The target is a DUF1844 domain-containing protein from a Marinimicrobia bacterium, with this sequence: MTLQSGLTEDQLFDQLISSIVHTAWLALGRMKHPHTGKVETNLKQAAITIDMLDMLYKRLDRSLKPEEDAYLSSLLGELKDTYEEEIRRQSSGNSSDAPEANA

The starting binder is a nanobody (VHH): EVQLVESGGGLVQPGGSLRLSCAASGRTSSLNIMAWFRQAPGQEREFVAGIELEFGITLYADSVRGRFTNSRDNSKNTLYLQMNSLRAEDTAVYYCAARTEPSIFKELSPEAYDYWGQGTLVTVSS

Folding the sequences together gives this model.
Amino acid sequence: MTLQSGLTEDQLFDQLISSIVHTAWLALGRMKHPHTGKVETNLKQAAITIDMLDMLYKRLDRSLKPEEDAYLSSLLGELKDTYEEEIRRQSSGNSSDAPEANA
Amino acid sequence: EVQLVESGGGLVQPGGSLRLSCAASGRTSSLNIMAWFRQAPGQEREFVAGIELEFGITLYADSVRGRFTNSRDNSKNTLYLQMNSLRAEDTAVYYCAARTEPSIFKELSPEAYDYWGQGTLVTVSS
């Protein structure tokens, strides 16, 4: 017996993943917090949240429908690229700070 | 009902840029996701880019990530696709699509979209 949700298993999965996805985008500073309207970046939280999604994707591999697999694969690529982009922005001039070899 | 009108297609050289627009009218408050799909001759429509309208969350096909940027203007119900570093394989008819159902997992599936524009041709050729 389900509680009072009335949601299918697919709808519940959608809501679960959507919640984690929103947390990831909030932490990347790419989304306003819906209650406060603030945009805040927390790269440690972003990395943890993206790692959680990646872990779920790998553990659910055999259970994912093809459309779910395609969505999560594309989403994880986007989140990881955005994370790396944000790291580079915050490390401006990173190549100039690296010790340069004699070559 | 919702009506979608694309514009901005054309001929461009490889490495060039183009910006597509999709104007939405009608009962646009019911929309959850808007997206761009494309179809090359003899191929099925493929997802290019989508945007979830409540929070502005974007998703891109792997083949366009880093080159294309999806954005919107809520005051005008207009979706934009900025296409940079264009390649010959980007040649296709580009379609704007919209859906009312809130399922994220169907964002890439053209059969899940309720409304479609007429398409605008993008040709990338030297």
């Amino acid at each position: 017996m389900t509680l009072q949700s009335g949601l299918t298993e697919d709808q519940l999965f959608d809501q679960l993943i959507s919640s984690i996805v929103h947390t990831a985008w909030l932490a990347l500073g790419r989304m306003k917090h819906p209650h406060t309207g603030k945009v805040e970046t927390n790269l440690k939280q972003a990395a943890i949240t993206i790692d959680m999604l990646d872990m779920l994707y790998k553990r659910l591999d055999r259970s994912l429908k093809p459309e779910e697999d395609a969505y999560l694969s594309s989403l994880l690529g986007e989140l990881k690229d955005t994370y790396e982009e944000e790291i580079r922005r915050q490390s401006s001039g990173n190549s100039s700070d690296a010790p340069e070899a004699n070559a | 009902e919702v009506q979608l009108v694309e514009s901005g297609g054309g001929l461009v050289q490889p490495g060039g840029s183009l910006r597509l627009s999709c104007a939405a009218s009608g009962r646009t408050s019911s929309l959850n996701i808007m997206a761009w799909f494309r179809q090359a001759p003899g191929q099925e429509r493929e997802f290019v880019a989508g945007i979830e309208l409540e929070f502005g969350i974007t998703l891109y096909a792997d083949s366009v990530r880093g080159r294309f940027t999806n954005s919107r203007d809520n005051s005008k119900n207009t979706l934009y696709l900025q296409m940079n570093s264009l390649r010959a394989e980007d040649t296709a008819v580009y379609y704007c699509a919209a859906r009312t159902e809130p399922s994220i997992f169907k964002e890439l599936s053209p059969e899940a979209y309720d409304y479609w524009g007429q398409g605008t041709l993008v040709t990338v050729s030297s």

Numbering is sequential along each chain, with no antibody scheme applied. The target site is mostly helical: one stretch runs from Phe13 to Trp25, another from Glu67 to Asp81, and a loop adds Met31. The binder meets it with CDR2, CDR3 and framework residues Tyr60 and Arg65. All structures and binding outcomes here are computed, not measured. Each mutant is compared with the current lead, initially the starting binder.

## Mutant 1: Leu59

The edit is leucine 59 to aspartate, in CDR2, where the leucine packs against target Tyr71, Ser74 and Leu75. If it is made, binding is predicted to be far poorer. No reliable pose emerges, probably because burying a charge against this largely nonpolar patch is costly. The lead stands.

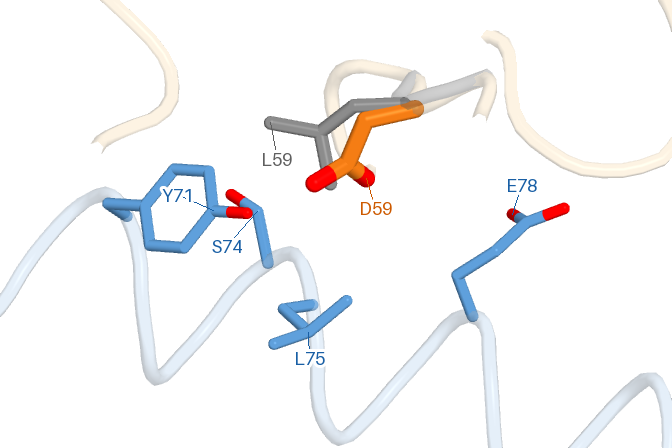
Leucine 59 to aspartate, laid onto the lead's pose near target Tyr71, Ser74, Leu75 and Glu78, with the old side chain gray, the new one orange and target residues blue. Each close-up shows one of several predicted models, with close polar atoms joined by dashes; a bond that most other predictions lack is treated as absent in the text.

## Mutant 2: Phe55

Phenylalanine 55 to leucine replaces a CDR2 ring resting on target His22 and Met31. The edit is expected to weaken binding, and is dropped. Leucine touches the same partners, so the contacts alone do not explain the loss.

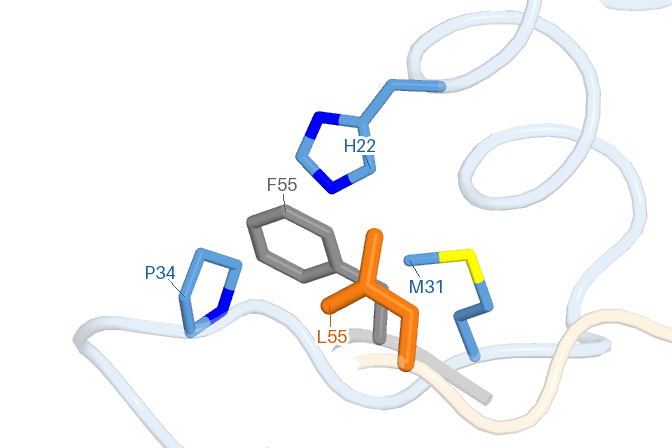
Phenylalanine 55 to leucine, with target His22, Met31 and Pro34.

## Mutant 3: Pro102

Proline 102 to asparagine changes a CDR3 residue that only grazes target Asp14. Predicted engagement of the target persists about unchanged, so the lead stays. Asparagine finds no steady partner, and binder Ile57 loses contact with target His22 at no evident cost.

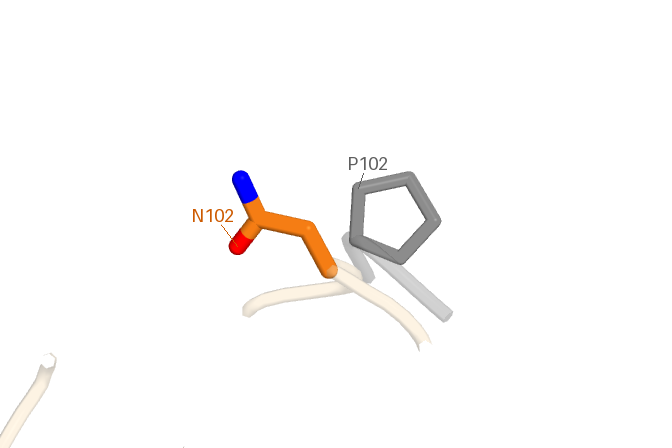
Proline 102 to asparagine, with no target residue close enough to draw.

## Mutant 4: Lys106

Next comes lysine 106 to arginine, in CDR3, where the lysine brushes target Glu67. If the binder takes on this edit, its engagement is predicted to be severely impaired. The mutant has no convincing pose and is discarded. Since the charge is conserved, the bulkier tip may be responsible, though so faint a contact explains little.

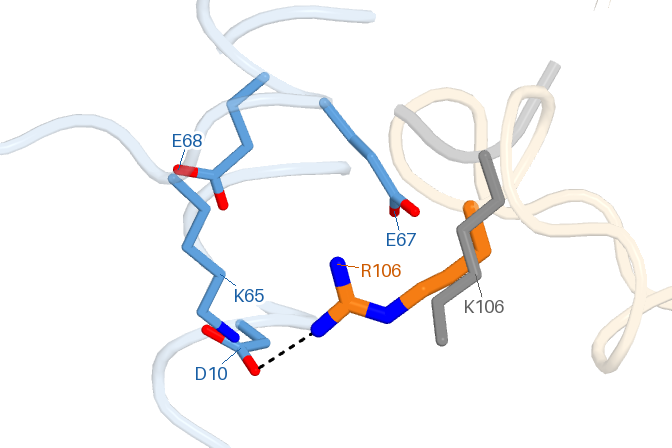
Lysine 106 to arginine, with target Asp10, Lys65, Glu67 and Glu68.

## Mutant 5: Phe105

Phenylalanine 105 to leucine alters a CDR3 residue nestled among target Phe13, Asp14, Ile17, Glu68, Tyr71 and Leu72. In this mutant, the modelled interaction is strengthened, making it the current lead. Leucine gives up Leu72, keeps the other partners and adds a backbone hydrogen bond to Asp14, while binder Glu107 gains packing on Tyr71. A smaller hydrophobic side chain may let the loop settle more closely.

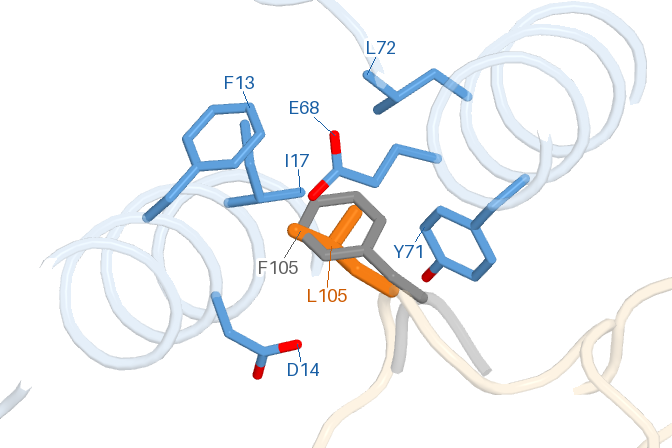
Phenylalanine 105 to leucine, with target Phe13, Asp14, Ile17, Glu68, Tyr71 and Leu72.

## Mutant 6: Ile104

The edit is isoleucine 104 to tryptophan. This CDR3 isoleucine packs on target Ile17, Ser18, Val21 and Tyr71, and its backbone hydrogen-bonds to Asp14. Upon the edit, the complex is predicted to form less readily, so isoleucine stays.

Tryptophan keeps Val21 and Tyr71 and reaches Trp25, but loses Ile17, Ser18 and the hydrogen bond. Binder Arg65 also switches its salt bridge from target Asp81 to Glu78. The large ring probably cannot sit where isoleucine does.

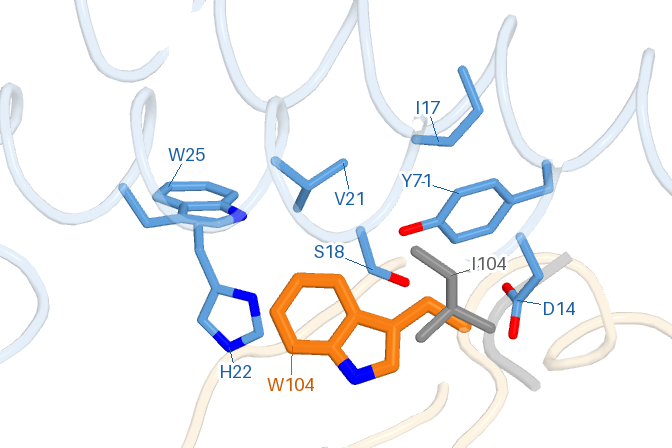
Isoleucine 104 to tryptophan, with target Asp14, Ile17, Ser18, Val21, His22, Trp25 and Tyr71.

## Mutant 7: Ser109

Serine 109 to asparagine lengthens a CDR3 side chain that scarcely reaches target Glu67. If this edit is made, binding is predicted to be better, and the mutant becomes the current lead. Asparagine hydrogen-bonds to Glu67 and packs against it, and binder Lys106 now packs there too. The amide's extra reach plausibly brings a donor within range of the carboxylate.

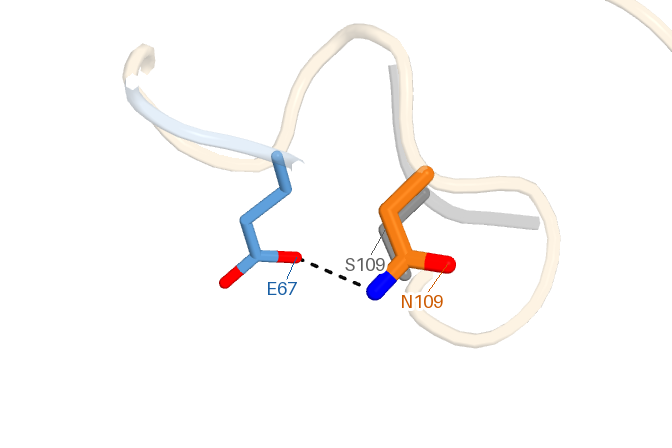
Serine 109 to asparagine, with target Glu67.

## Mutant 8: Leu105

Leucine 105 to asparagine changes the residue lying against target Phe13, Asp14, Ile17, Glu68 and Tyr71. The edit is expected to weaken binding greatly, and is not kept. No dependable pose is found. Asparagine is close to leucine in size, which suggests that this pocket needs nonpolar character as well as fit.

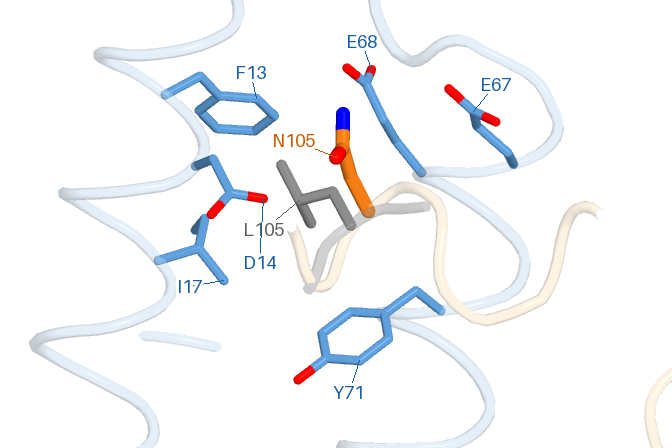
Leucine 105 to asparagine, laid onto the lead's pose near target Phe13, Asp14, Ile17, Glu67, Glu68 and Tyr71.

## Mutant 9: Leu108

Leucine 108 to valine shortens a CDR3 side chain lying on target Ala70 and Tyr71. Computed engagement holds roughly steady, and the lead is retained. Valine keeps Tyr71 and trades Ala70 for Glu67, apparently an even exchange.

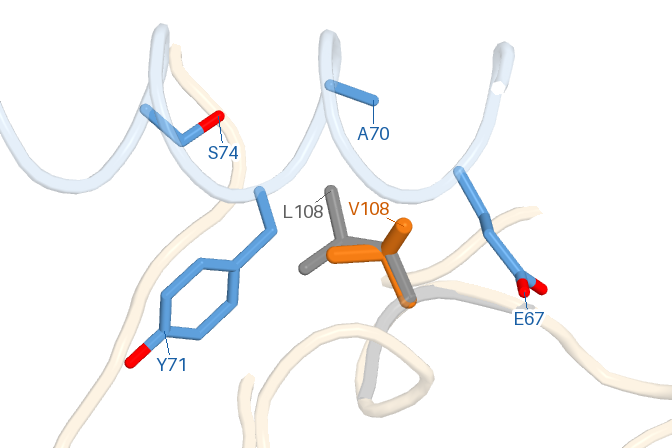
Leucine 108 to valine, with target Glu67, Ala70, Tyr71 and Ser74.

## Mutant 10: Glu107

Glutamate 107 to methionine removes a CDR3 charge that packs against target Tyr71. If the binder takes on this edit, its predicted engagement is preserved, and the lead stands.

Methionine also packs on Tyr71, so the charge seems dispensable. Elsewhere, binder Ile57 trades target Trp25 for Val21, and Leu105 gains Leu72, while binder Phe55 and Arg65 lose Met31 and Gly77, respectively. These shifts appear to cancel.

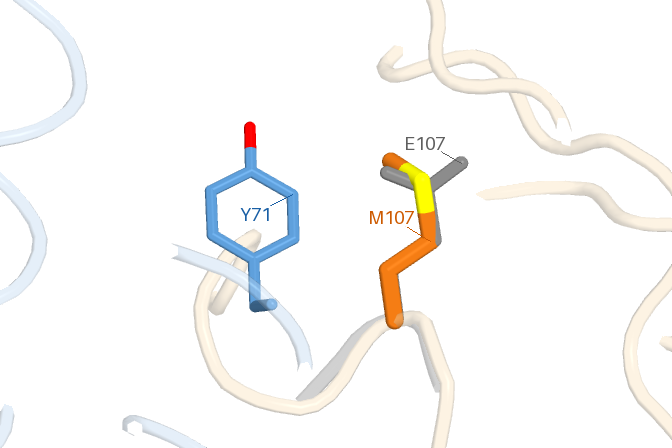
Glutamate 107 to methionine, with target Tyr71.

## Mutant 11: Pro102

Proline 102 to asparagine returns, now on a lead carrying Leu105 and Asn109, where the proline still just skims target Asp14. In this mutant, the modelled interaction is essentially preserved, and proline stays. Asparagine touches Asp14 just as lightly, consistent with a peripheral position.

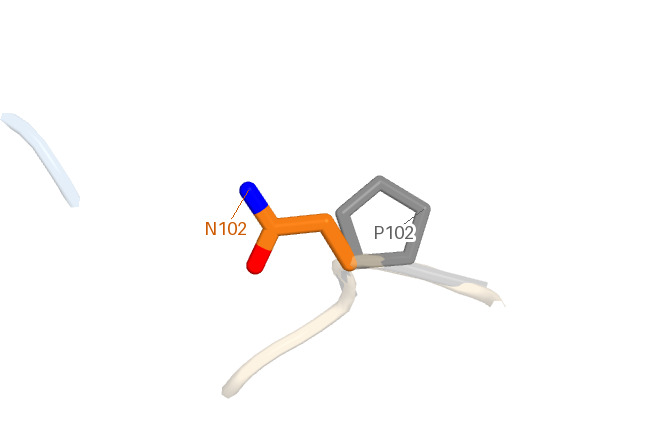
Proline 102 to asparagine, with no target residue near enough to show.

## Mutant 12: Thr100

Threonine 100 to valine swaps a hydroxyl for a methyl at a CDR3 position without steady target contact. Upon this edit, the complex is predicted to form about as readily, leaving the lead in place. Valine has a similar shape and likewise finds no partner.

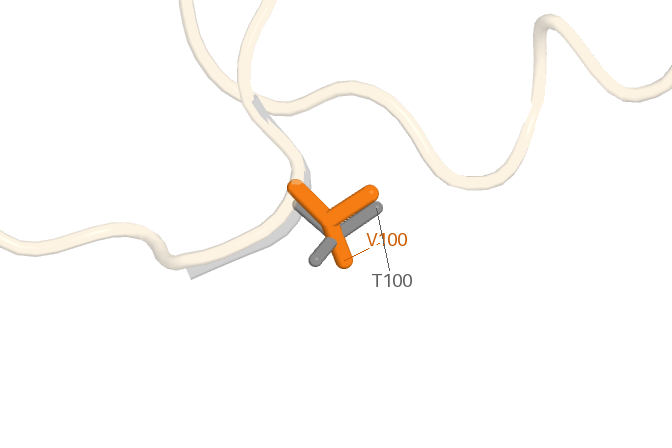
Threonine 100 to valine, with no target residue within drawing range.

## Mutant 13: Lys106

The edit is lysine 106 to phenylalanine, and in the current lead this lysine packs on target Glu67. If it is made, binding is predicted to be much poorer. The mutant lacks a credible pose and is set aside. Taken with the arginine result, this suggests that lysine's slim, flexible chain matters, beyond its charge alone.

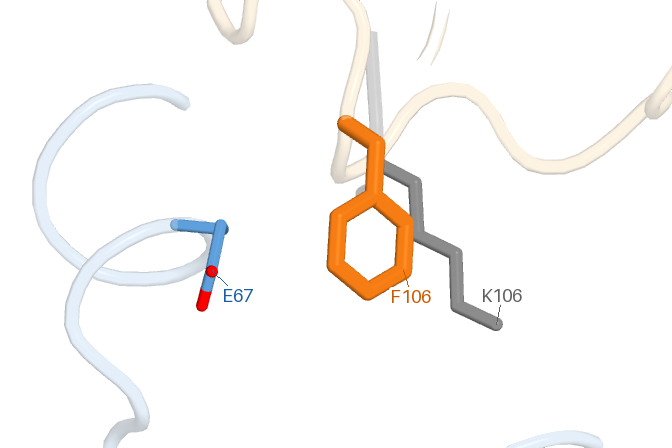
Lysine 106 to phenylalanine, with target Glu67.

## Mutant 14: Pro110

Proline 110 to arginine adds a charge at a CDR3 position with no lasting target contact. The edit is expected to leave binding about as is, and is not carried forward. Arginine makes no steady contact either, so the site's acidic residues seem to offer it nothing here.

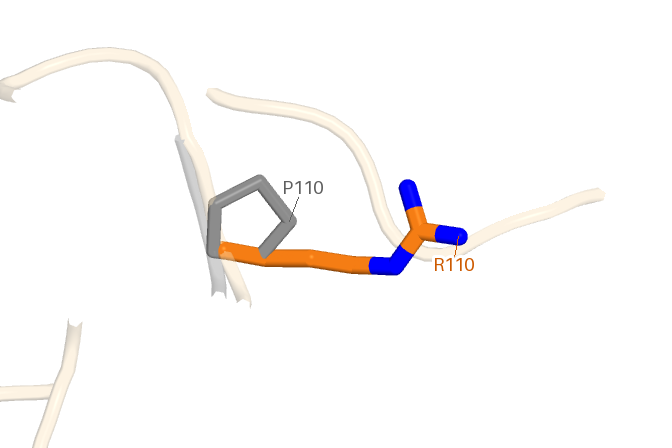
Proline 110 to arginine, with no target residue close enough to appear.

## Mutant 15: Phe55

Phenylalanine 55 to isoleucine revisits the ring on target His22 and Met31. Predicted engagement remains much the same, so the lead stays. Isoleucine keeps both partners, and binder Glu52 gains a hydrogen bond to His22. That bond may offset losing the ring, as no such gain accompanied leucine, although leucine was tested on an earlier lead.

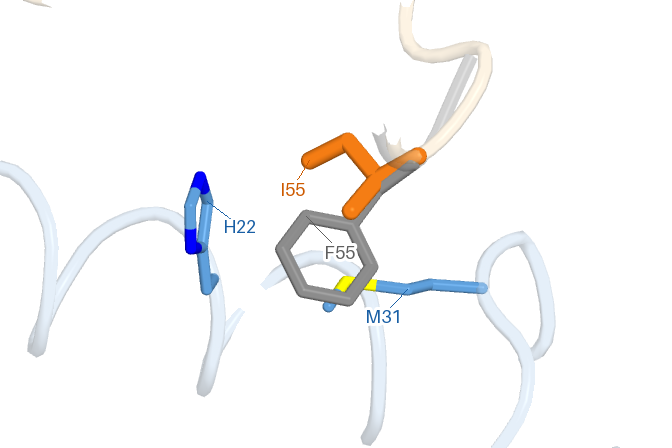
Phenylalanine 55 to isoleucine, with target His22 and Met31.

## Mutant 16: Leu105

Leucine 105 to phenylalanine restores the starting residue where leucine packs on target Phe13, Asp14, Ile17, Glu68 and Tyr71 and hydrogen-bonds to Asp14 through its backbone. If the binder takes on this edit, its engagement is predicted to be impaired, so leucine stays.

The ring regains Leu72, but the hydrogen bond disappears. Binder Lys106 and Asn109 stop packing on target Glu67, although Lys106 forms a salt bridge with it. Again, the larger residue seems to seat the loop less well.

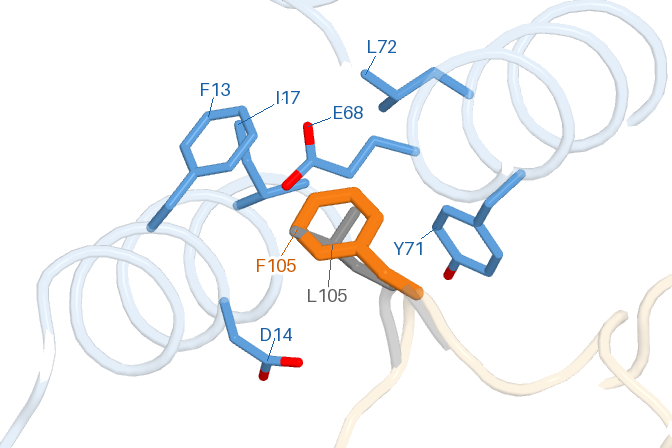
Leucine 105 to phenylalanine, with target Phe13, Asp14, Ile17, Glu68, Tyr71 and Leu72.

## Mutant 17: Leu59

Leucine 59 to serine puts a small, uncharged polar residue where leucine covers target Tyr71, Ser74 and Leu75. In this mutant, the modelled interaction is greatly weakened, and the lead is kept. Serine abandons that patch and only grazes Glu78, while binder Tyr60 gains a backbone hydrogen bond to Ser74. Since aspartate also fares badly, lost hydrophobic packing is the likely common cause.

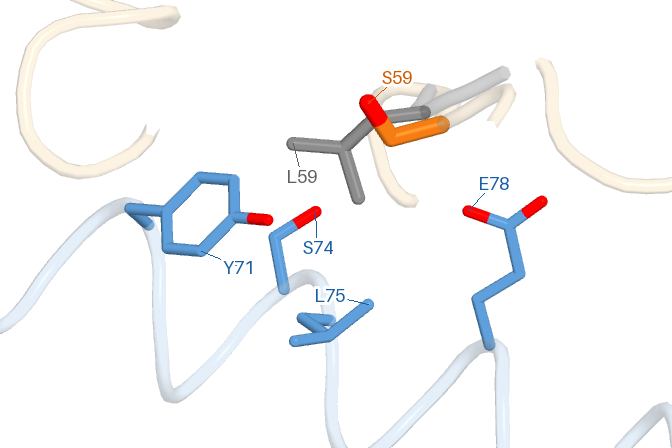
Leucine 59 to serine, with target Tyr71, Ser74, Leu75 and Glu78.

## What the target wants

The best design carries phenylalanine 105 to leucine and serine 109 to asparagine: EVQLVESGGGLVQPGGSLRLSCAASGRTSSLNIMAWFRQAPGQEREFVAGIELEFGITLYADSVRGRFTNSRDNSKNTLYLQMNSLRAEDTAVYYCAARTEPSILKELNPEAYDYWGQGTLVTVSS

It is predicted to bind far better than the starting nanobody, with moderate confidence in the modelled interface.

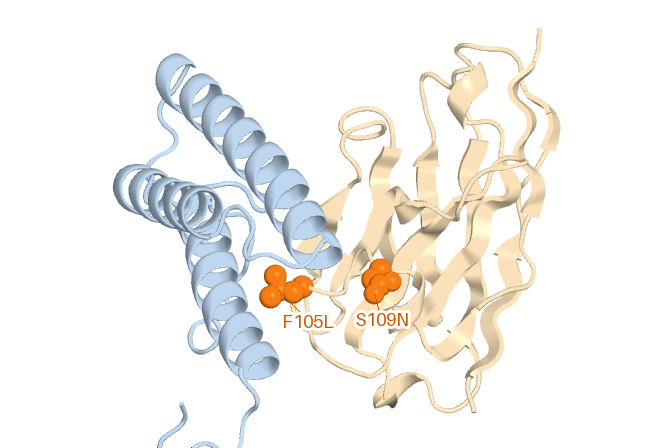
The final complex, with the target pale blue, the binder pale orange and side chains that differ from the start as orange spheres.

The predictions favor medium-sized aliphatic side chains around target Tyr71: binder Leu59 toward Leu75, Ile104 toward Ile17, and Leu105 toward Phe13. The backbones at 104 and 105 hydrogen-bond to target Asp14, as does binder Ser103. Beside target Glu67, the preferred residues are lysine at 106 and asparagine at 109.

Against target His22 and Met31, phenylalanine or isoleucine serves at binder position 55. Binder Ile57 covers target Trp25 and Met31, while Tyr60 and Arg65 meet Glu78 and Arg65 pairs with Asp81, but these positions are untested. Binder positions 100, 102, 107, 108 and 110 tolerate the replacements tried.

The predictions argue against polar residues at 59 or 105, large rings at 104 or 105, leucine at 55, and arginine or phenylalanine at 106.